Our target is a bacterial dATP/dGTP diphosphohydrolase MazZ domain-containing protein.

Here is its sequence: MKKDQFEAIIKWQNETFGESTSLSKVKHLLKEVDELGIAITYSDENIRLEFADCLFLLFGAASKEGMTYDDICAAIDEKLEINKSRVWGKPDADGVVENLETCYIECISCNEEFDIWTMPTDDDDNHYCKECYAEISPVMKEVYDEMVNNGEIERE

And here is the starting minibinder: SRSVLEALQEFDALFHAMQRVAIRRVDTDPNYDGFLDELTREFYRESHHIFSRLLDFVSDPELIARILRIHARYVDEFDEFVSLLRRLKRQ

In silico complex, binder last:
Amino acid sequence: MKKDQFEAIIKWQNETFGESTSLSKVKHLLKEVDELGIAITYSDENIRLEFADCLFLLFGAASKEGMTYDDICAAIDEKLEINKSRVWGKPDADGVVENLETCYIECISCNEEFDIWTMPTDDDDNHYCKECYAEISPVMKEVYDEMVNNGEIERE
Amino acid sequence: SRSVLEALQEFDALFHAMQRVAIRRVDTDPNYDGFLDELTREFYRESHHIFSRLLDFVSDPELIARILRIHARYVDEFDEFVSLLRRLKRQ
């Protein structure tokens, strides 16, 4: 995408919708991603325009966070280099399974293994057990304690 | 093993526990807006990771679309809930 296209999108959005927040655009984007998923699922002939709708909202949200075109390009370059250096698991060999397989992985903090479906993650995709995550998030400590007290989970 | 329904039920329990904690604090926390900001960050982080994992393991196109719709509904419901609590704190 060219810089002039990006700037035209932002100008049009500001002129058409006026004042909005990055969060309001993200909320709208979540709904548009749902519509895109439906369009892909049923082979809708307008899929490419549904992709464009999602990109408009994402660029608009980034602009409301103060990002320029150059900032977005630099962030993409940085993230791509990070992802290239990371080891990624492959999708299940059968594609996707209706029943979720249990996968045990290590907590980054205590190095013990837990069921991935029970593990919170941070913004860098590091996996923690709930006990270790509670040490770095007082809010989630309280939430997990509430769940234990209500019989919804067991202490790890 | 765990079914898609069981994973969604576990997330639903987490969602409601977040709500119960927030309600308990509404009249007593001197920094309630700060608490709600942190709770909101944790909600978005957890919902993103659970629903992304579900999409990694599900191949049925109709189930994929439903998972995306369910995720969007939780986000809307959480945002409305937090907005209500901020209004109640202000009167």

Nothing here has been measured at the bench: the structures and all effects on binding are a model's predictions.

We begin with R20N, R45I, D60N and R69H, and the result is a predicted loss. The binder's Arg20 forms salt bridges with the target's Glu146 and Glu152, and its Arg45 forms another with target Asp123. Asparagine keeps a hydrogen bond to Glu146 and isoleucine still touches Asp123, but neither carries a charge. That probably outweighs any relief from neutralizing binder Asp60 beside target Glu98.

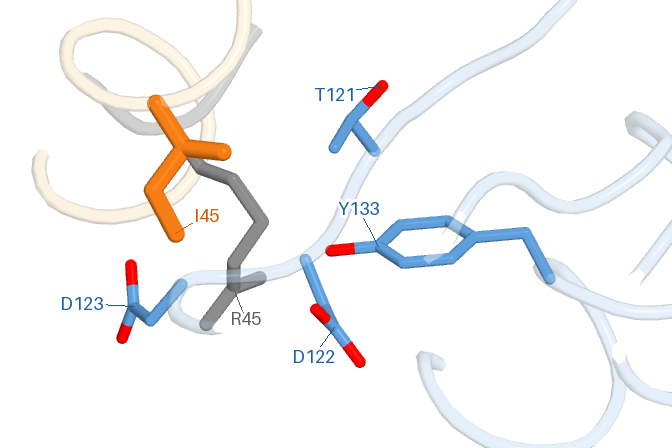
R45I, with the old side chain gray, the new one orange, and target Thr121, Asp122, Asp123 and Tyr133 blue. Throughout, dashed lines are the polar contacts of just the one model drawn; some don't hold up in repeat predictions, and the text doesn't count them.

Back on the starting design, L14F with R45V leaves predicted binding about the same, and neither is kept. Binder Leu14 touches target Met147, while phenylalanine also reaches Met140 and Val143. Valine at 45 gives up the salt bridge and a hydrogen bond to target Tyr133. The mutations may offset each other, or both may matter little.

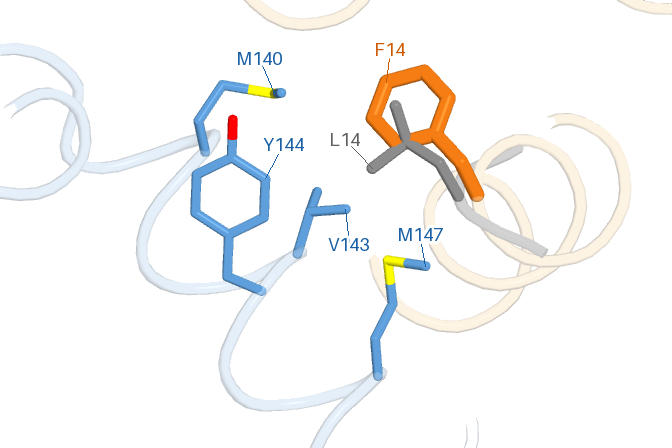
L14F beside target Met140, Val143, Tyr144 and Met147.

The next step combines A17E, R53S, A65Y and D79L, for a large predicted loss. The binder can no longer be placed reliably, so we have only the old contacts to reason from. Serine is probably too short to replace binder Arg53 against target Ile116, Trp117 and His127, and glutamate at 17 would put a charge where alanine meets target Met147.

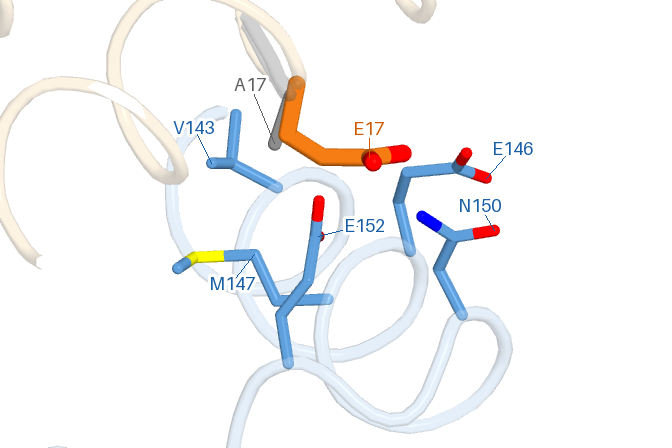
A17E with target Val143, Glu146, Met147 and Glu152.

Now take R20T with R45I, which gives a predicted loss. Both arginines' salt bridges disappear, and a new one from binder Arg41 to target Asp123 apparently does not make up for them. This echoes the first step and suggests that these acidic patches prefer positive partners.

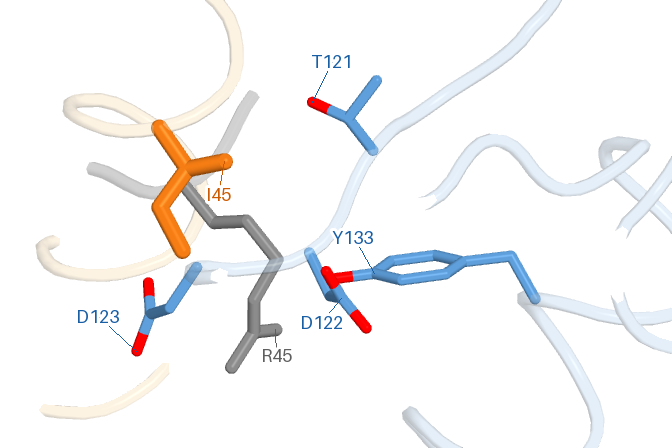
R45I near target Thr121, Asp122, Asp123 and Tyr133.

With A7R, R20G, E38T and D76N, we get a predicted loss. The binder's new Arg7 pairs with target Asp115, but glycine removes the salt bridges at position 20, and asparagine at 76 drops the one to target Lys31. Every variant lacking binder Arg20 has fared worse, although none changes it alone.

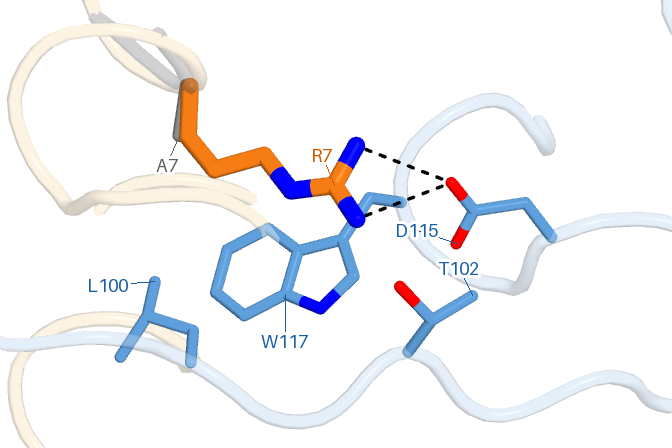
A7R among target Leu100, Thr102, Asp115 and Trp117.

Next come R2Y, V4R, F57N and P61S, and they bring a predicted gain. At binder position 2, tyrosine trades a salt bridge with target Asp115 for backbone hydrogen bonds to Thr102 and Asp115, and lies against Trp117 and Thr118. Binder Arg4 also meets Trp117, whereas valine touched target Leu100. Tyrosine and arginine both offer flat groups that suit a tryptophan ring, which may explain the benefit.

Meanwhile, binder positions 57 and 61 largely let go of the target, the binder shifts, and its Glu10 finds a salt bridge with target Lys130. No single mutation can take the credit, and all four carry forward as the best design so far.

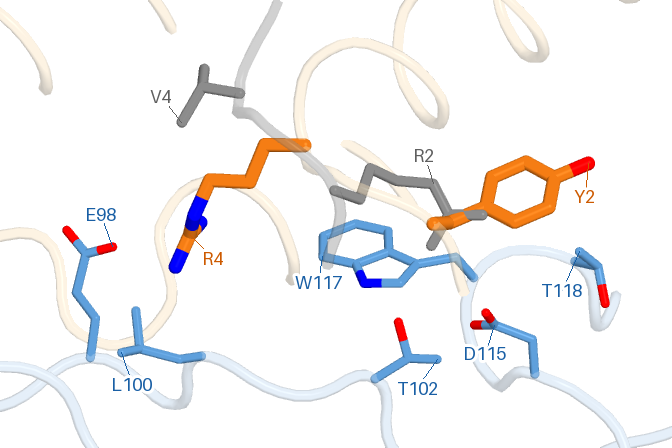
R2Y and V4R with target Leu100, Thr102, Asp115, Trp117 and Thr118.

On that design, S1T and L39Y produce a predicted loss. Threonine loses the serine's contact with target Thr102, while tyrosine at 39 simply meets target Val139, as leucine did. The binder moves, and its Tyr2 loses the hydrogen bond to target Asp115, which may be part of the cost.

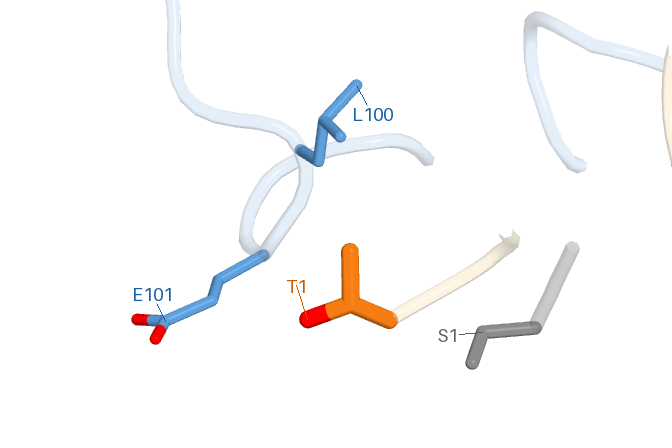
S1T beside target Leu100 and Glu101.

For F35L with E42Y, the prediction is a loss. Leucine at 35 stays against target Val139. Binder Glu42 hydrogen-bonds to target Tyr133 and Ser137, whereas tyrosine bonds to Tyr144 and touches Pro120. Perhaps the ring fits only at a price, since the binder shifts and its Met18 leaves target Met140.

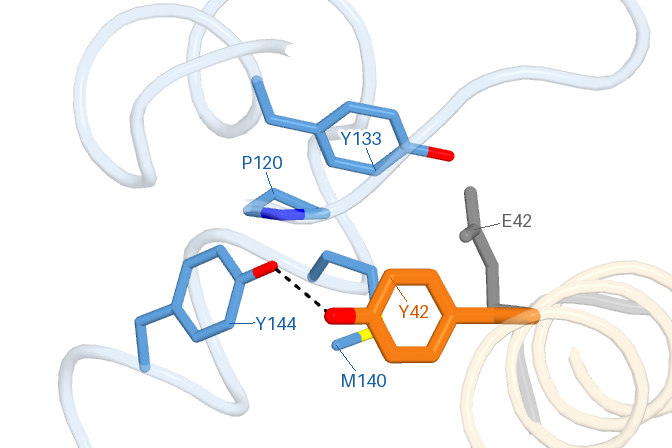
E42Y among target Pro120, Tyr133, Met140 and Tyr144.

Then we have R45Y and H49Y, and a large predicted loss. Both tyrosines find hydrogen bonds, to target Asp123 and His127 respectively. But position 45 gives up its salt bridge, and position 49 its bond to the backbone of target Met119. Since an earlier step tolerated losing binder Arg45, suspicion falls on Tyr49 or on the combined bulk of the rings.

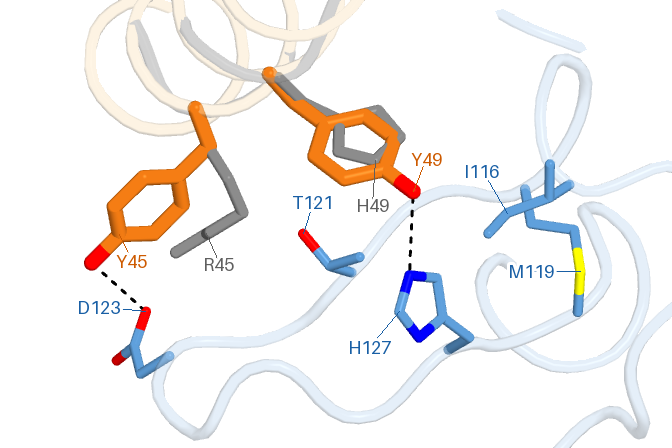
H49Y and R45Y with target Met119, Thr121, Asp123 and His127.

Together, S1E, A13L, I50R and S59K give a predicted loss. Binder Glu1 now sits near target Glu101, and binder Arg50 near target Lys130, so repulsion between like charges is a plausible cause. Positions 13 and 59 gain no partners, and binder Tyr2 loses its hold on target Asp115 and Thr118.

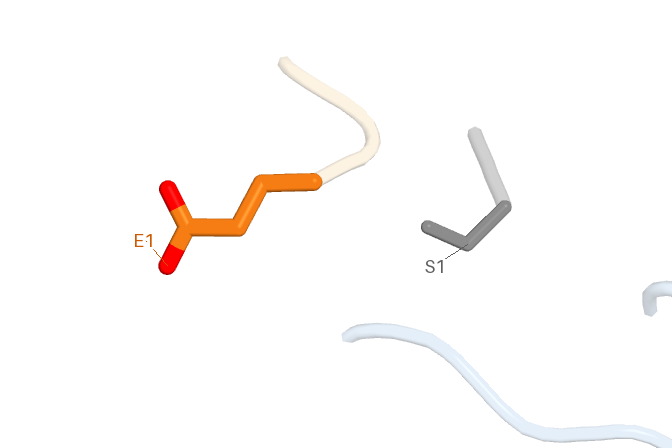
S1E, with no target residue close enough to be drawn.

The step with Y2R, R4F, E10R and I50T comes out as a predicted loss. Arginine at 2 still touches target Trp117 but lacks the tyrosine's backbone hydrogen bonds, and phenylalanine at 4 makes no lasting contact. Position 10 swaps its salt bridge from target Lys130 to Asp115. Much of the arrangement that accompanied the earlier gain is undone.

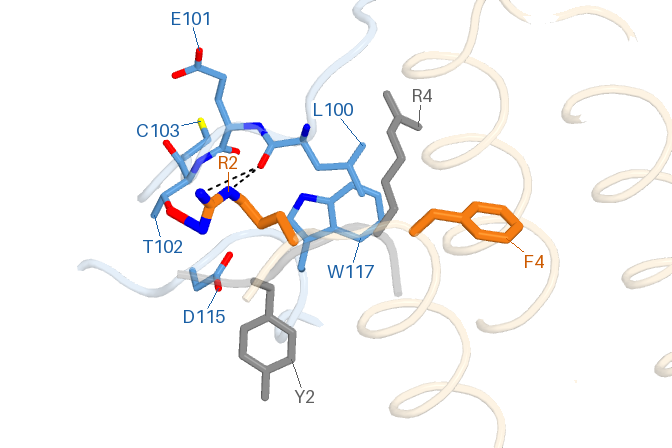
Y2R and R4F near target Thr102, Asp115 and Trp117.

Introduce A7P, E10Y, N57R and E77R, and the model predicts a loss. Binder Tyr10 spreads across target Thr118, Lys130, Met147 and Ile153, but cannot form the glutamate's salt bridge. Proline may also disturb the binder's first helix. Binder Arg57 reaches target Trp117, yet binder Tyr2 comes away from it.

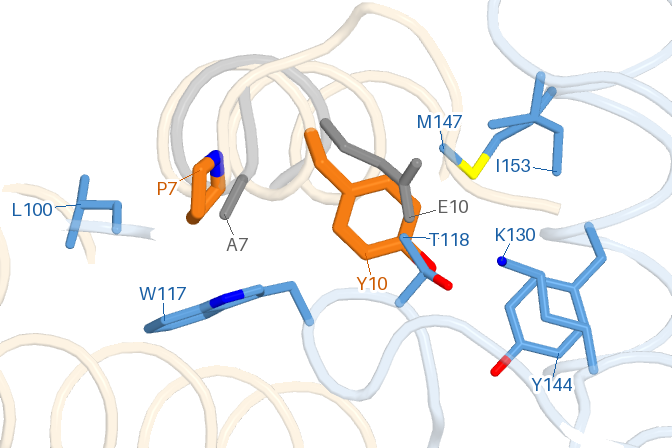
E10Y and A7P with target Trp117, Thr118, Lys130, Met147 and Ile153.

Pairing R4F with I50V yields a predicted loss. Phenylalanine again fails to take over the arginine's contact with target Trp117, and valine loses the isoleucine's faint touch on that ring. This strengthens the case for binder Arg4 without isolating it.

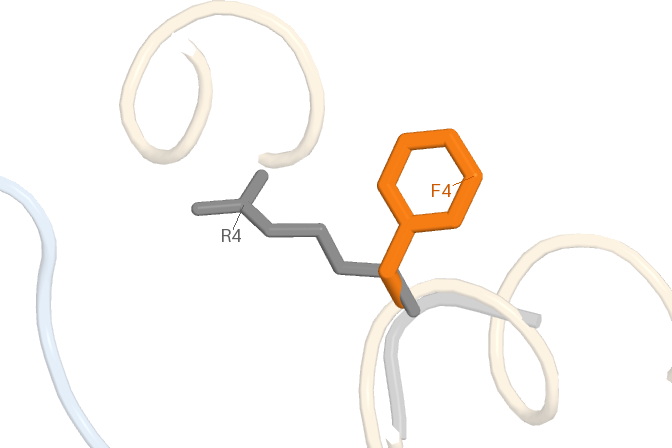
R4F, with no target residue near enough to appear.

From A7M, E10T, V21H and L54H comes a large predicted loss, with no dependable placement of the binder. Beforehand, binder Ala7 and Leu54 both touch target Trp117, and binder Val21 nestles against the target helix at Val143. Larger or more polar groups may fit these spots poorly, and threonine at 10 has no charge to offer target Lys130.

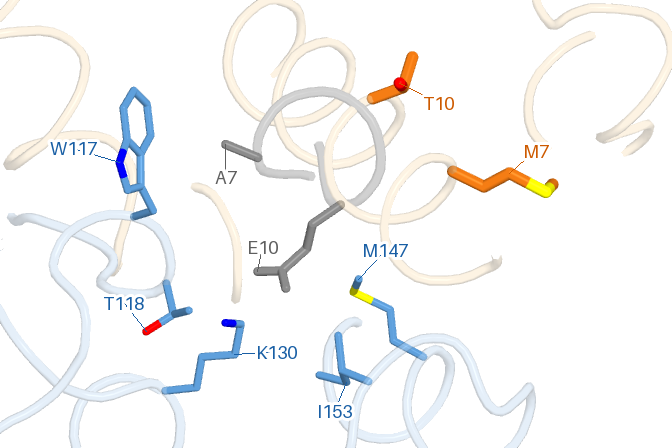
E10T and A7M beside target Trp117, Thr118, Lys130 and Ile153.

With E46D and L54E, the predicted loss is large, and again the model cannot settle on a complex. Binder Glu46 only grazes target Pro120, so the likelier cause is the charge replacing binder Leu54 against target Trp117. Both polar replacements at 54 accompany large losses, though neither is tested alone.

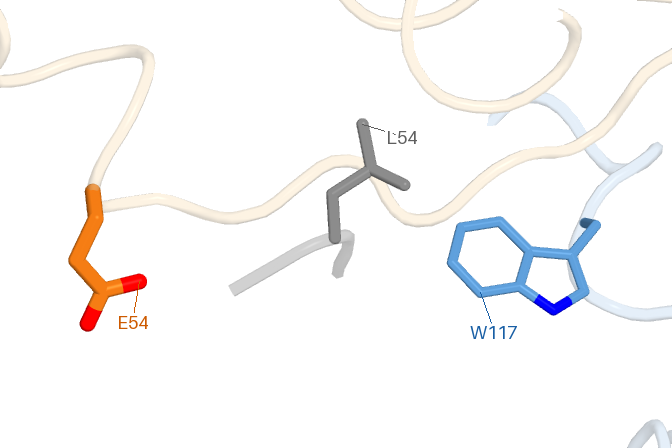
L54E with target Trp117.

Next, A13K and R53P lead to a large predicted loss. Lysine at 13 touches target Glu152, as alanine did, without forming a salt bridge. Proline at 53 keeps contact with target Trp117 but loses Ile116 and the hydrogen bond to His127. Lacking a backbone amide hydrogen, it probably distorts the binder's second helix too.

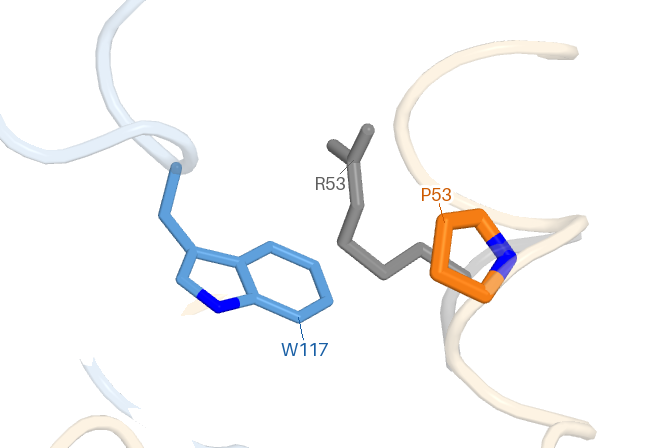
R53P beside target Trp117.

Now take S3T with H49R, which gives a predicted gain. Binder His49 hydrogen-bonds to the backbone of target Met119. Arginine bonds to the backbone of Ile116 and Trp117 as well, while lying along Met119, Pro120 and Thr121. Its long side chain, tipped with hydrogen-bond donors, suits exposed carbonyl oxygens. Position 3 makes no lasting contact before or after, so H49R is the likelier source, and both mutations are kept.

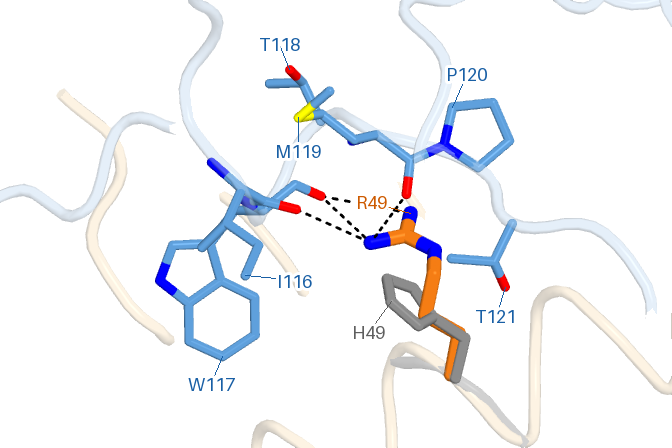
H49R along the target stretch from Ile116 to Thr121.

That gives us the best design overall, carrying R2Y, S3T, V4R, H49R, F57N and P61S. It shows a large predicted gain over the start, with a confidently modelled interface.

Here is its sequence: SYTRLEALQEFDALFHAMQRVAIRRVDTDPNYDGFLDELTREFYRESHRIFSRLLDNVSDSELIARILRIHARYVDEFDEFVSLLRRLKRQ

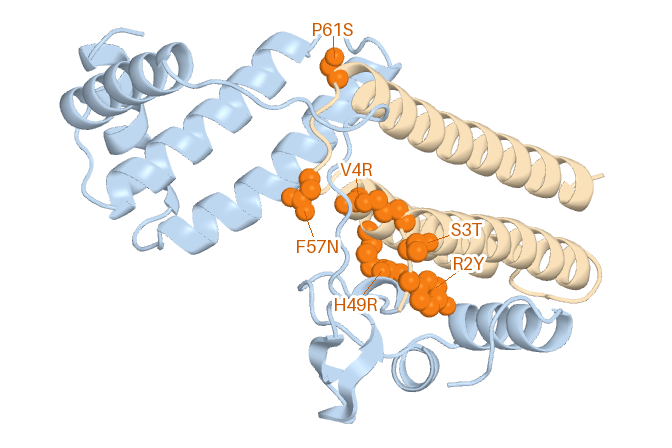
The whole final complex, with the target pale blue, the binder pale orange, and side chains that differ from the start as orange spheres.

So what does this target want? The predictions favor surrounding its Trp117 with the binder's aromatic Tyr2, long Arg4 and Arg53, and nonpolar Ala7 and Leu54. They also favor a long hydrogen-bond donor, arginine, at binder position 49 to reach the neighboring target backbone.

Along the target's Val139, Met140, Val143 and Met147, the preferred design keeps nonpolar side chains at binder positions 14, 17, 18, 21, 35 and 39. Charges are matched around them: binder Arg20, Arg24 and Arg25 face the target's Glu142, Glu146 and Glu152 patch, binder Arg45 meets target Asp123, and binder Glu10 meets target Lys130. Binder Glu42 accepts hydrogen bonds from target Tyr133 and Ser137.

The cautions are inferences, because every step changes several residues. Still, the predictions favor avoiding polar groups at binder position 54, phenylalanine at 4, tyrosines at 42, 45 and 49, prolines in the contacting helices, like charges facing each other, and the removal of the binder's Arg20 or Arg53.